Student: One aspartate on this target catches my eye, because it sits in a helix with other acidic residues close by. Here are the two chains, each numbered straight through from its first residue, with no antibody numbering scheme.
Target, a tetratricopeptide repeat protein from Pseudomonas: MTTKLKIARNHLEHGRLSSALKILKPLSEAGNAEAMFLHSTFSIAKTENDEEFDSRRLTLLKKSADLGFPEAIYELAVCYDTGDLVDQDQEHAAKLFEKACIGGFPHAEFMHGLNLYYGYHGITRDENAGLKLIRRAQEAGVPEAHEFLEKIS
Starting design, a nanobody: QVQLQESGGGLVQAGDSLRLSCAASGRPISRYAMGWFRQAPGKEREFVAASNGDNNYADSVKGRFTISRNNAKNTVYLQMNSLKPEDTAVYYCVAAHRTIFGYVSSEESYLYWGQGTQVTVSS

Predicted complex (target, then binder):
């Protein structure tokens, strides 16, 4: 299972979309949350139009997020934060960033950390908890976390 | 849907420079990885350059060609310097969704293709 997903990611990184789909489609149909997420990230030419892709992407992101896959929860949060694929709802986005943060996704640690630091979008301000998360995100290699910590030092 | 229209092709001499433009309509190019492919007579299409966060180039054009974009004008450019006769080809503007992973040199990544513009480099 994990080896197949690593191979599929390698195919995606090299633009071998048909090869990735051969691995991802049966796994996604069998309920694998990471496979659903990975399939949500691409479309193969001449197989669907933009509207069909947008609909499938949102469906797969929601299913993957409902199964608890943190990267999908994070990407769905970004959709709500920006109004991409869904109507904008930054308070709902903040709750999803927190959920993805609990699931250990580093960019979500940064986003939730910022919301805590400033008290944004319905999150009760807790500056010390926010900084702790932002430092974790920096340690995990999130460039924006490094930049933020440099700015406030 | 995105429609792509190339311009700026023509006949030039070896060593000359040429700038291709690709005007996009229908959707903002900020949603897409944008790129260029070319097809020389009797040859298969080949990757030239792509802009998808970072810029990527085929080895044969590195250091000579530069891809750029202006999201406000919804336009992608290919600046081609130090042109050689082997650069003679039809050049195609291409677009893929920005949500794809990895390197975007694969033809099957690209959903939308322009009609092409001819570049001819004489010796």
């Amino acid at each position: 299972m994990t080896t197949k997903l690593k191979i599929a990611r390698n195919h995606l990184e090299h633009g071998r979309l048909s090869s990735a789909l051969k691995i991802l489609k049966p796994l996604s149909e069998a309920g694998n949350a990471e496979a659903m997420f990975l399939h949500s990230t691409f479309s193969i030419a001449k197989t669907e139009n933009d509207e069909e892709f947008d609909s499938r992407r949102l469906t797969l992101l929601k299913k993957s997020a409902d199964l608890g896959f943190p990267e999908a929860i994070y990407e769905l949060a970004v959709c709500y934060d920006t109004g991409d694929l869904v109507d904008q709802d930054q308070e709902h986005a903040a709750k999803l960033f927190e959920k993805a943060c609990i699931g250990g996704f580093p960019h979500a640690e940064f986003m939730h950390g910022l919301n805590l630091y400033y008290g944004y979008h319905g999150i009760t301000r807790d500056e010390n908890a926010g900084l702790k998360l932002i430092r974790r995100a920096q340690e995990a290699g999130v460039p924006e976390a490094h930049e933020f910590l440099e700015k406030i030092s | 849907q995105v429609q792509l229209q190339e311009s700026g092709g023509g006949l030039v001499q070896a060593g000359d420079s040429l700038r291709l433009s690709c005007a996009a309509s229908g959707r903002p190019i900020s949603r897409y990885a944008m790129g260029w492919f070319r097809q020389a007579p009797g040859k298969e299409r080949e990757f030239v350059a792509a802009s998808n966060g970072d810029n990527n180039y085929a080895d044969s054009v590195k250091g000579r060609f530069t891809i750029s974009r202006n999201n406000a004008k919804n336009t992608v450019y290919l600046q081609m310097n130090s042109l050689k006769p082997e650069d003679t080809a039809v050049y195609y503007c291409v677009a893929a969704h920005r949500t794809i992973f990895g390197y975007v040199s694969s033809e099957e990544s690209y959903l939308y293709w322009g009609q092409g513009t001819q570049v001819t480099v004489s010796s």
The aspartate is D50. What surrounds it?

Tutor: E51 and D54 share its helical region, and D84 lies in a loop, so this part of the target is strongly negative. Elsewhere the site is greasier, with L12, L17 and L38 in helices and S43, I44 and A45 in a loop. All the structures and effects we discuss are predictions from a structural model, plausible but not verified by experiment.

Student: The starting design is our first template. Take Y32I/Y103R, with Y32 in CDR1 and Y103 in CDR3. What do the tyrosines touch?

Tutor: We can't say, because the model finds no dependable pose for this template; its contacts stay unknown for as long as we use it. The variant is expected to reduce affinity, so the template stays. Its own contacts are unreadable too. Both edits remove an aromatic ring, which may matter, but they come together and can't be separated.

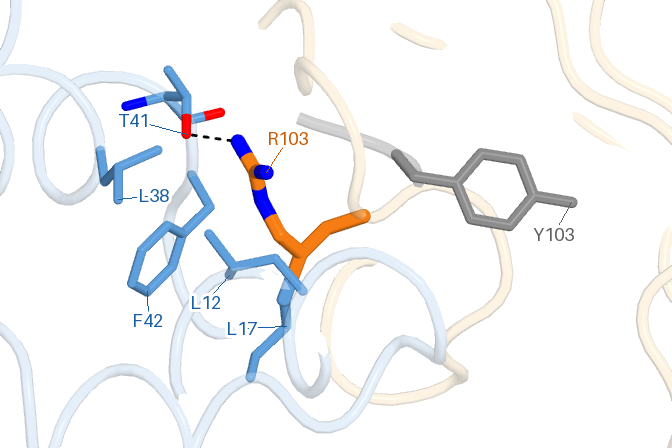
Close-up of Y103R, old side chain gray, new one orange and target residues L12, L17, L38, T41 and F42 blue, with the old binder laid onto the new pose. These views use one predicted model apiece and draw its polar contacts as dashes; some don't hold up in repeat predictions, and the text doesn't count them.

Student: Next is Y110F, also in CDR3. It only removes a hydroxyl, and the old contacts are unknown. Does that matter?

Tutor: Apparently not: affinity is expected to stay about the same, and the template is kept. No reliable new contact appears. The hydroxyl probably does little here.

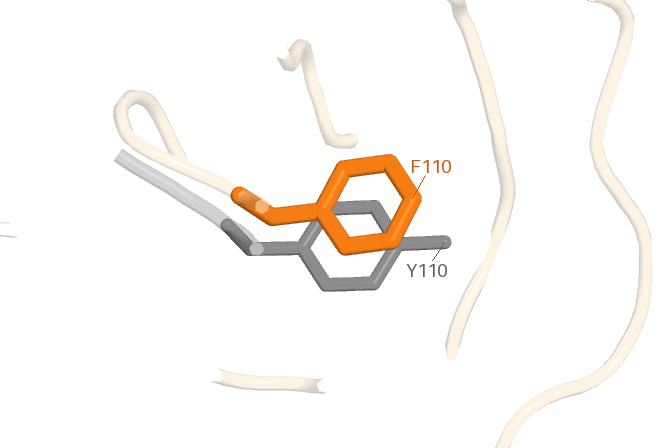
Close-up of Y110F, with no target residue near enough to be drawn.

Student: What about I100Y/E108W, two CDR3 edits that bring in large aromatics? Again, I have no contacts for the old residues.

Tutor: This variant is expected to reduce affinity, and the template is unchanged. The new side chains have no trustworthy contacts either. Losing the negative charge of E108 is one possible cause, though I100Y could be responsible instead.

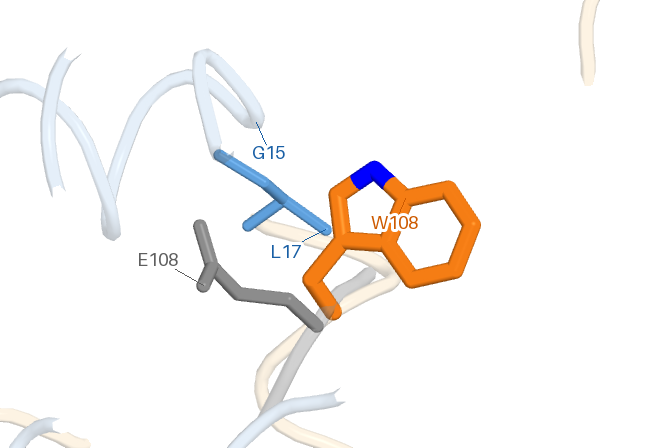
Close-up of E108W beside target residues G15 and L17, with the old binder laid onto the new pose.

Student: G102Y puts a big ring where CDR3 has no side chain at all. The glycine's surroundings are unresolved. What follows?

Tutor: Little changes: predicted affinity is roughly level, and the template stands. Y102 has no dependable contact, so the added ring seems to find nothing useful to do.

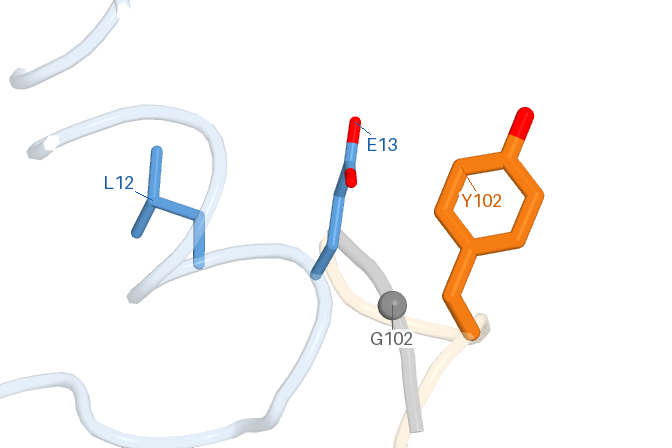
Close-up of G102Y beside target residues L12 and E13.

Student: Now R27N/Y32F, both in CDR1 and both with unknown contacts. One loses a positive charge, the other a hydroxyl.

Tutor: Together they are expected to reduce affinity, so neither is carried forward. The new contacts can't be read. Near so many acids, the lost arginine charge is a reasonable suspect, but the pair doesn't prove it.

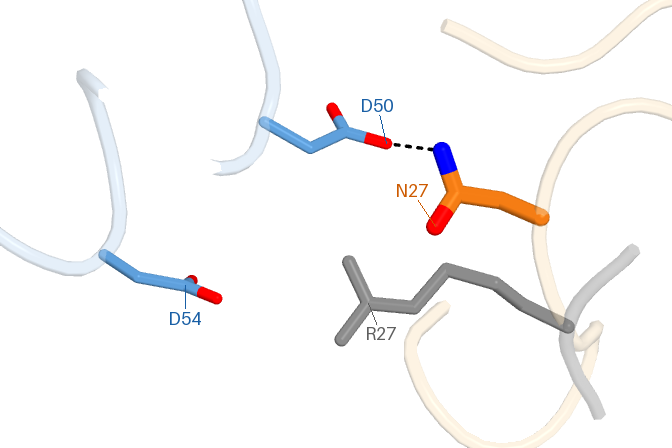
Close-up of R27N beside target residues D50 and D54.

Student: Y32G/Y103W strips one tyrosine to nothing and enlarges the other. Where do the old side chains sit?

Tutor: That remains unresolved. The variant is expected to reduce affinity, and the template holds. Its contacts are unclear as well. Glycine offers no side chain to interact with, which may explain part of the loss.

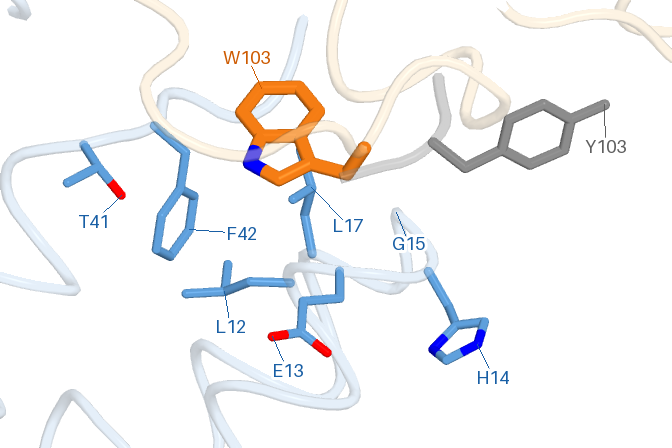
Close-up of Y103W beside target residues L12, E13, H14, G15, L17, T41 and F42.

Student: S106Q/E108V stays within CDR3. It lengthens a polar residue and swaps an acid for a greasy one, with no known contacts to start from.

Tutor: Affinity is expected to be reduced, and the template doesn't change. No new contact is reliable. Valine can't replace glutamate's charge or hydrogen bonding, but S106Q may also contribute.

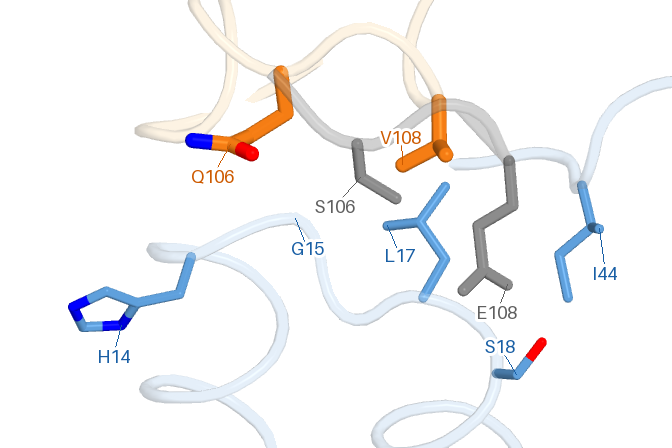
Close-up of S106Q and E108V beside target residues H14, G15, L17, S18 and I44.

Student: Y32F/E108Q is gentler, since both new residues are close in size to the old ones. The old contacts are still a blank. Is it tolerated?

Tutor: No, it too is expected to reduce affinity, and the template remains. The new pose reveals no firm contacts. Similar size is evidently not enough; the lost hydroxyl, the lost charge or both may matter.

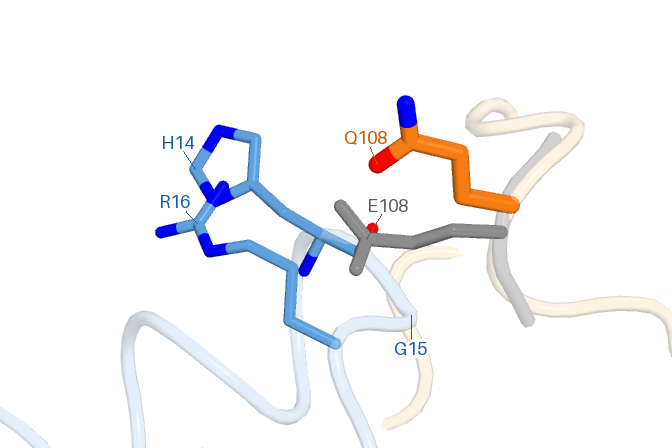
Close-up of E108Q beside target residues H14, G15 and R16, with the old binder laid onto the new pose.

Student: Then E108V/L111M, again in CDR3, again without old contacts. Leucine to methionine keeps a greasy side chain.

Tutor: The prediction is reduced affinity, with the template kept and no clear new contacts. L111M is the milder edit chemically, so suspicion falls on E108V, but nothing here isolates it.

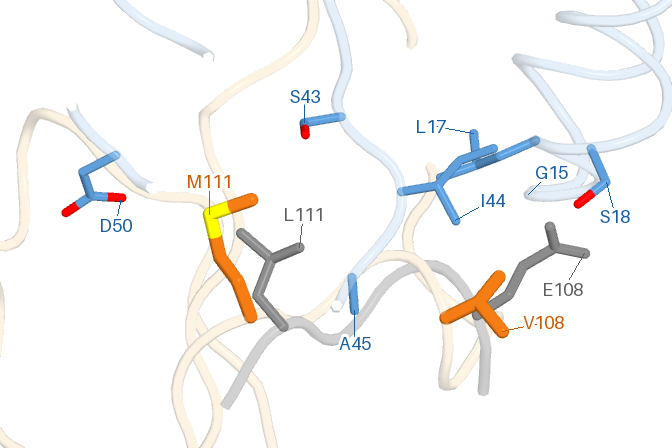
Close-up of E108V and L111M beside target residues G15, L17, S18, S43, I44, A45 and D50.

Student: R31S/Y112T joins a CDR1 edit to a CDR3 edit. It trades a charged residue and an aromatic one for small polar ones. The original contacts are unknown.

Tutor: This variant is expected to reduce affinity, so the template is retained. The new contacts are unresolved. Losing positive charge near an acidic surface could hurt, as could losing the ring at 112.

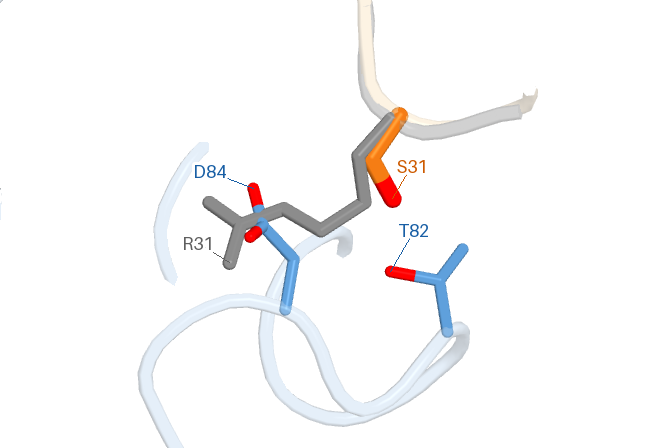
Close-up of R31S beside target residues T82 and D84, with the old binder laid onto the new pose.

Student: Y112H changes that CDR3 tyrosine alone, and we still can't see what Y112 touches. What does histidine do?

Tutor: It is expected to enhance affinity, and the template now carries Y112H. The contacts become readable, and H112 hydrogen-bonds to the target's D50. A polar side chain that can carry positive charge plausibly suits an aspartate.

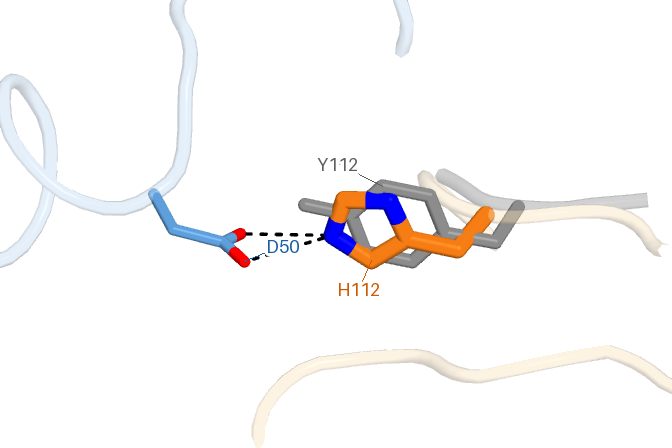
Close-up of Y112H beside target residue D50.

Student: With contacts in view, consider R31D/Y110R. In the new template R31 forms salt bridges with D54 and D84, while Y110 only grazes A45.

Tutor: Affinity is expected to fall sharply, and the template stays. The variant has no dependable pose. D31 would place a negative charge where a positive one faces two aspartates, so repulsion is a likely factor, although Y110R comes with it.

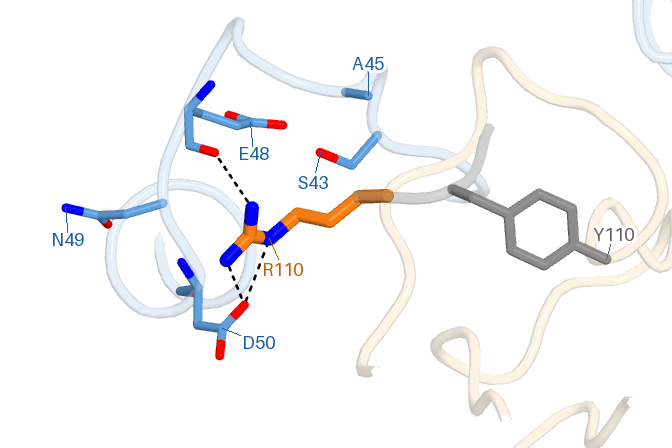
Close-up of Y110R beside target residues S43, A45, E48, N49 and D50.

Student: Y32E/Y103W revisits both tyrosines. Y32 hydrogen-bonds to D50, and Y103 rests against L12, G15 and L17.

Tutor: A large reduction in affinity is expected, so the template is unchanged. Neither new residue has a reliable contact. A glutamate facing D50 probably repels it; how much Y103W adds is unknown.

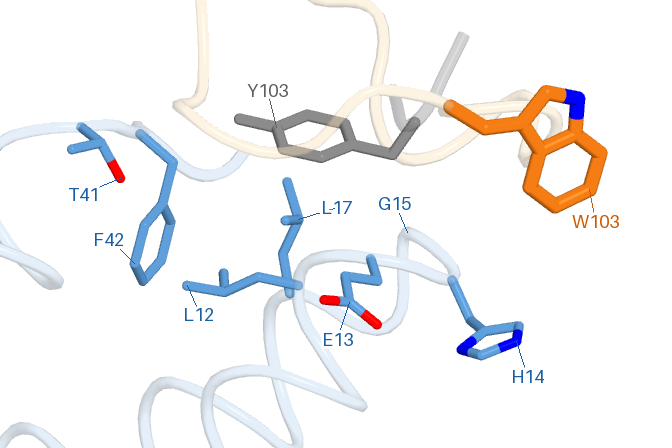
Close-up of Y103W beside target residues L12, E13, H14, G15, L17, T41 and F42.

Student: R98H/E108F is in CDR3. R98 has slight contact with T41. E108 is busier: its side chain hydrogen-bonds to S18 and to the backbone of L17 and S18, and its backbone pairs with that of A45.

Tutor: The variant is expected to reduce affinity greatly, and the template is kept. No trustworthy contacts remain. Phenylalanine can't make the hydrogen bonds of the glutamate side chain, a likely part of the loss, with R98H as a second unknown.

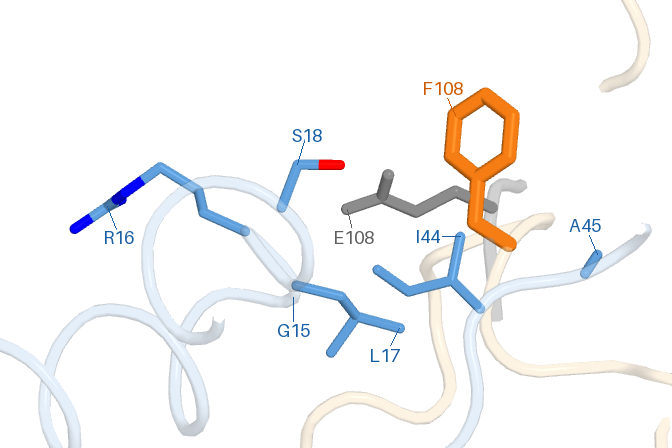
Close-up of E108F beside target residues G15, R16, L17, S18, I44 and A45.

Student: R27K/R31H keeps some basic character in CDR1. R27 has salt bridges with D50, E51 and D54, and R31 with D54 and D84. Is that enough?

Tutor: It seems not. Affinity is expected to drop strongly, and the template holds. The new contacts can't be read. Lysine keeps the positive charge, so charge alone doesn't explain any loss at 27; histidine is less reliably charged, which may weaken position 31.

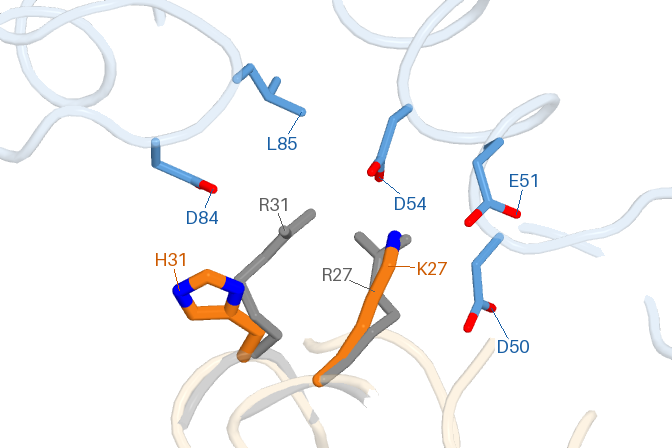
Close-up of R27K and R31H beside target residues D50, E51, D54, D84 and L85, with the variant laid onto the earlier design's pose.

Student: F101H/L111G alters two greasy CDR3 residues. F101 packs against L12, E13, L38 and T41, while L111 lightly meets S43, A45, E48 and D50.

Tutor: This variant is expected to enhance affinity greatly, and both edits join Y112H in the template. Yet H101 has no steady target contact, and G111 only skims A45. Elsewhere, the Q1 side chain gains a hydrogen bond to the backbone of D50, and H97 pairs backbone to backbone with S43 and packs on it. I100 loses its packing on F37, and S109 its packing on L17. The contacts don't fully explain so large a gain, or which edit brings it.

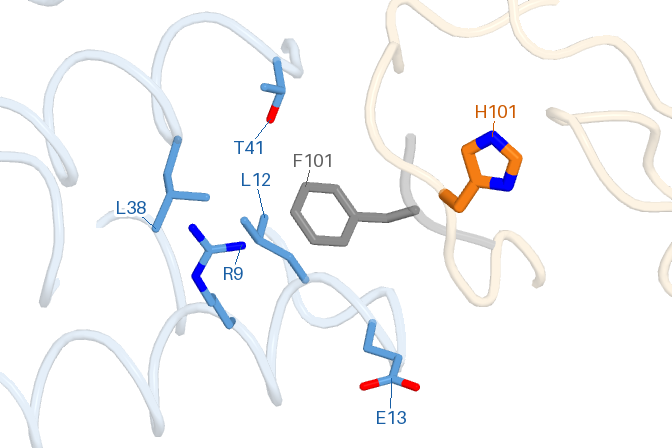
Close-up of F101H beside target residues R9, L12, E13, L38 and T41.

Student: From this template, R27Y/G102K removes one positive charge and adds another. R27 packs on D50 and has salt bridges with D50 and D54; G102 in CDR3 has only light contact with E13.

Tutor: The pair is expected to reduce affinity, and the template stays. Neither Y27 nor K102 has a steady contact, and the pose shifts. Q1 loses its contacts with N49 and D50, while H97 gains a hydrogen bond to D54 and Y103 packs on L12 and L17. Tyrosine can't replace arginine's salt bridges, which probably outweighs those gains.

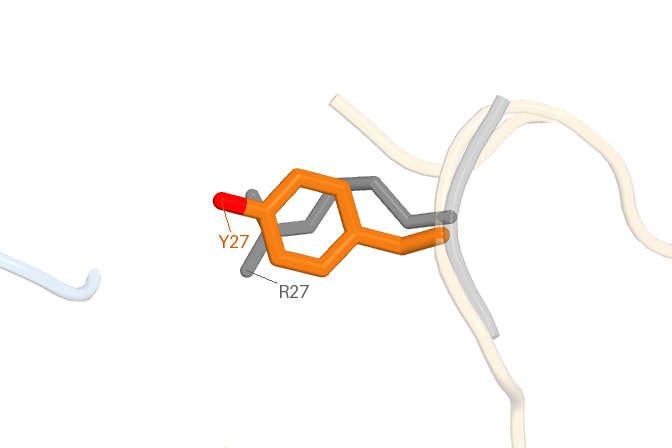
Close-up of R27Y, with the old binder laid onto the new pose and no target residue near enough to be drawn.

Student: R98L/S109A makes CDR3 greasier. The R98 side chain hydrogen-bonds to the backbone of L12, and S109 lightly touches G15, L17, S43 and A45.

Tutor: The variant is expected to enhance affinity, so both edits enter the template. L98 makes only light contact with T41 and F42, but A109 packs on L17. Small and nonpolar, alanine plausibly suits that leucine, though the share owed to R98L is unknown.

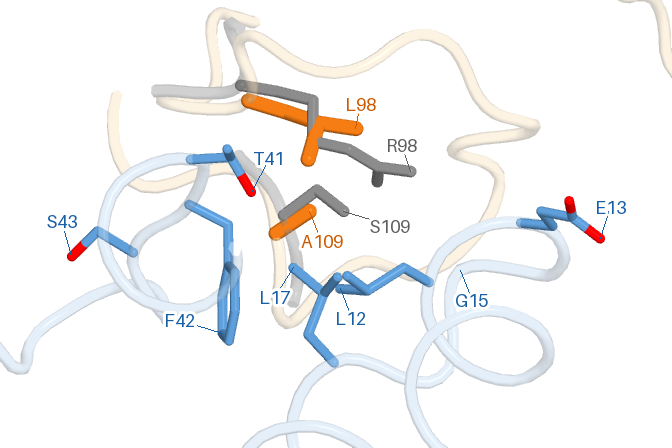
Close-up of R98L and S109A beside target residues L12, E13, G15, L17, T41, F42 and S43.

Student: So which design ends up on top, and how does it compare with the start?

Tutor: It is this last template, carrying R98L, F101H, S109A, L111G and Y112H. Its affinity is expected to be far higher than the starting design's, and its modelled interface is confident.
Final design: QVQLQESGGGLVQAGDSLRLSCAASGRPISRYAMGWFRQAPGKEREFVAASNGDNNYADSVKGRFTISRNNAKNTVYLQMNSLKPEDTAVYYCVAAHLTIHGYVSSEEAYGHWGQGTQVTVSS

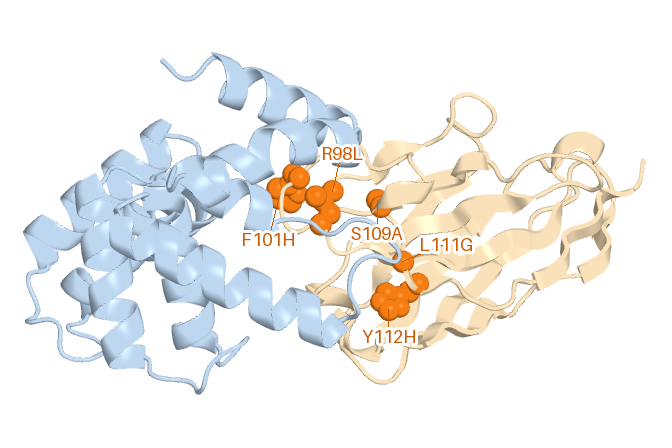
The whole final complex, target pale blue and binder pale orange, with the side chains that differ from the start as orange spheres.

Student: What does this target want from a binder?

Tutor: The predictions favor positive and hydrogen-bonding groups against the acids. R27 has salt bridges with D50 and D54, and R31 with D54 and D84. Y32, H97 and H112 hydrogen-bond to D50, and Q1 to E51 and the backbone of D50. Keep arginine at 27 and 31, and tyrosine at 32: every replacement tried there is expected to cost affinity, though always alongside another edit. Histidine at 112 has the clearest support, since that edit is tested alone.

Student: And away from the acids?

Tutor: Keep glutamate at 108, where it hydrogen-bonds around L17 and S18. Tryptophan, valine, glutamine and phenylalanine all accompany predicted losses, again only in pairs. A small nonpolar residue at 109 seems to suit L17. Y103 pairs through its backbone with E13 and G15, and T99 does so with T41 while its side chain hydrogen-bonds to R57. Arginine and tryptophan at 103 appear only in weaker pairs.

Student: What should I avoid?

Tutor: Avoid negative charge facing D50, D54 or D84, and don't trade E108 for a greasy residue. Don't assume that more bulk helps, either: G102Y gains nothing, and F101H/L111G improves the prediction while giving up direct packing. Whether any of these designs really binds is still unknown.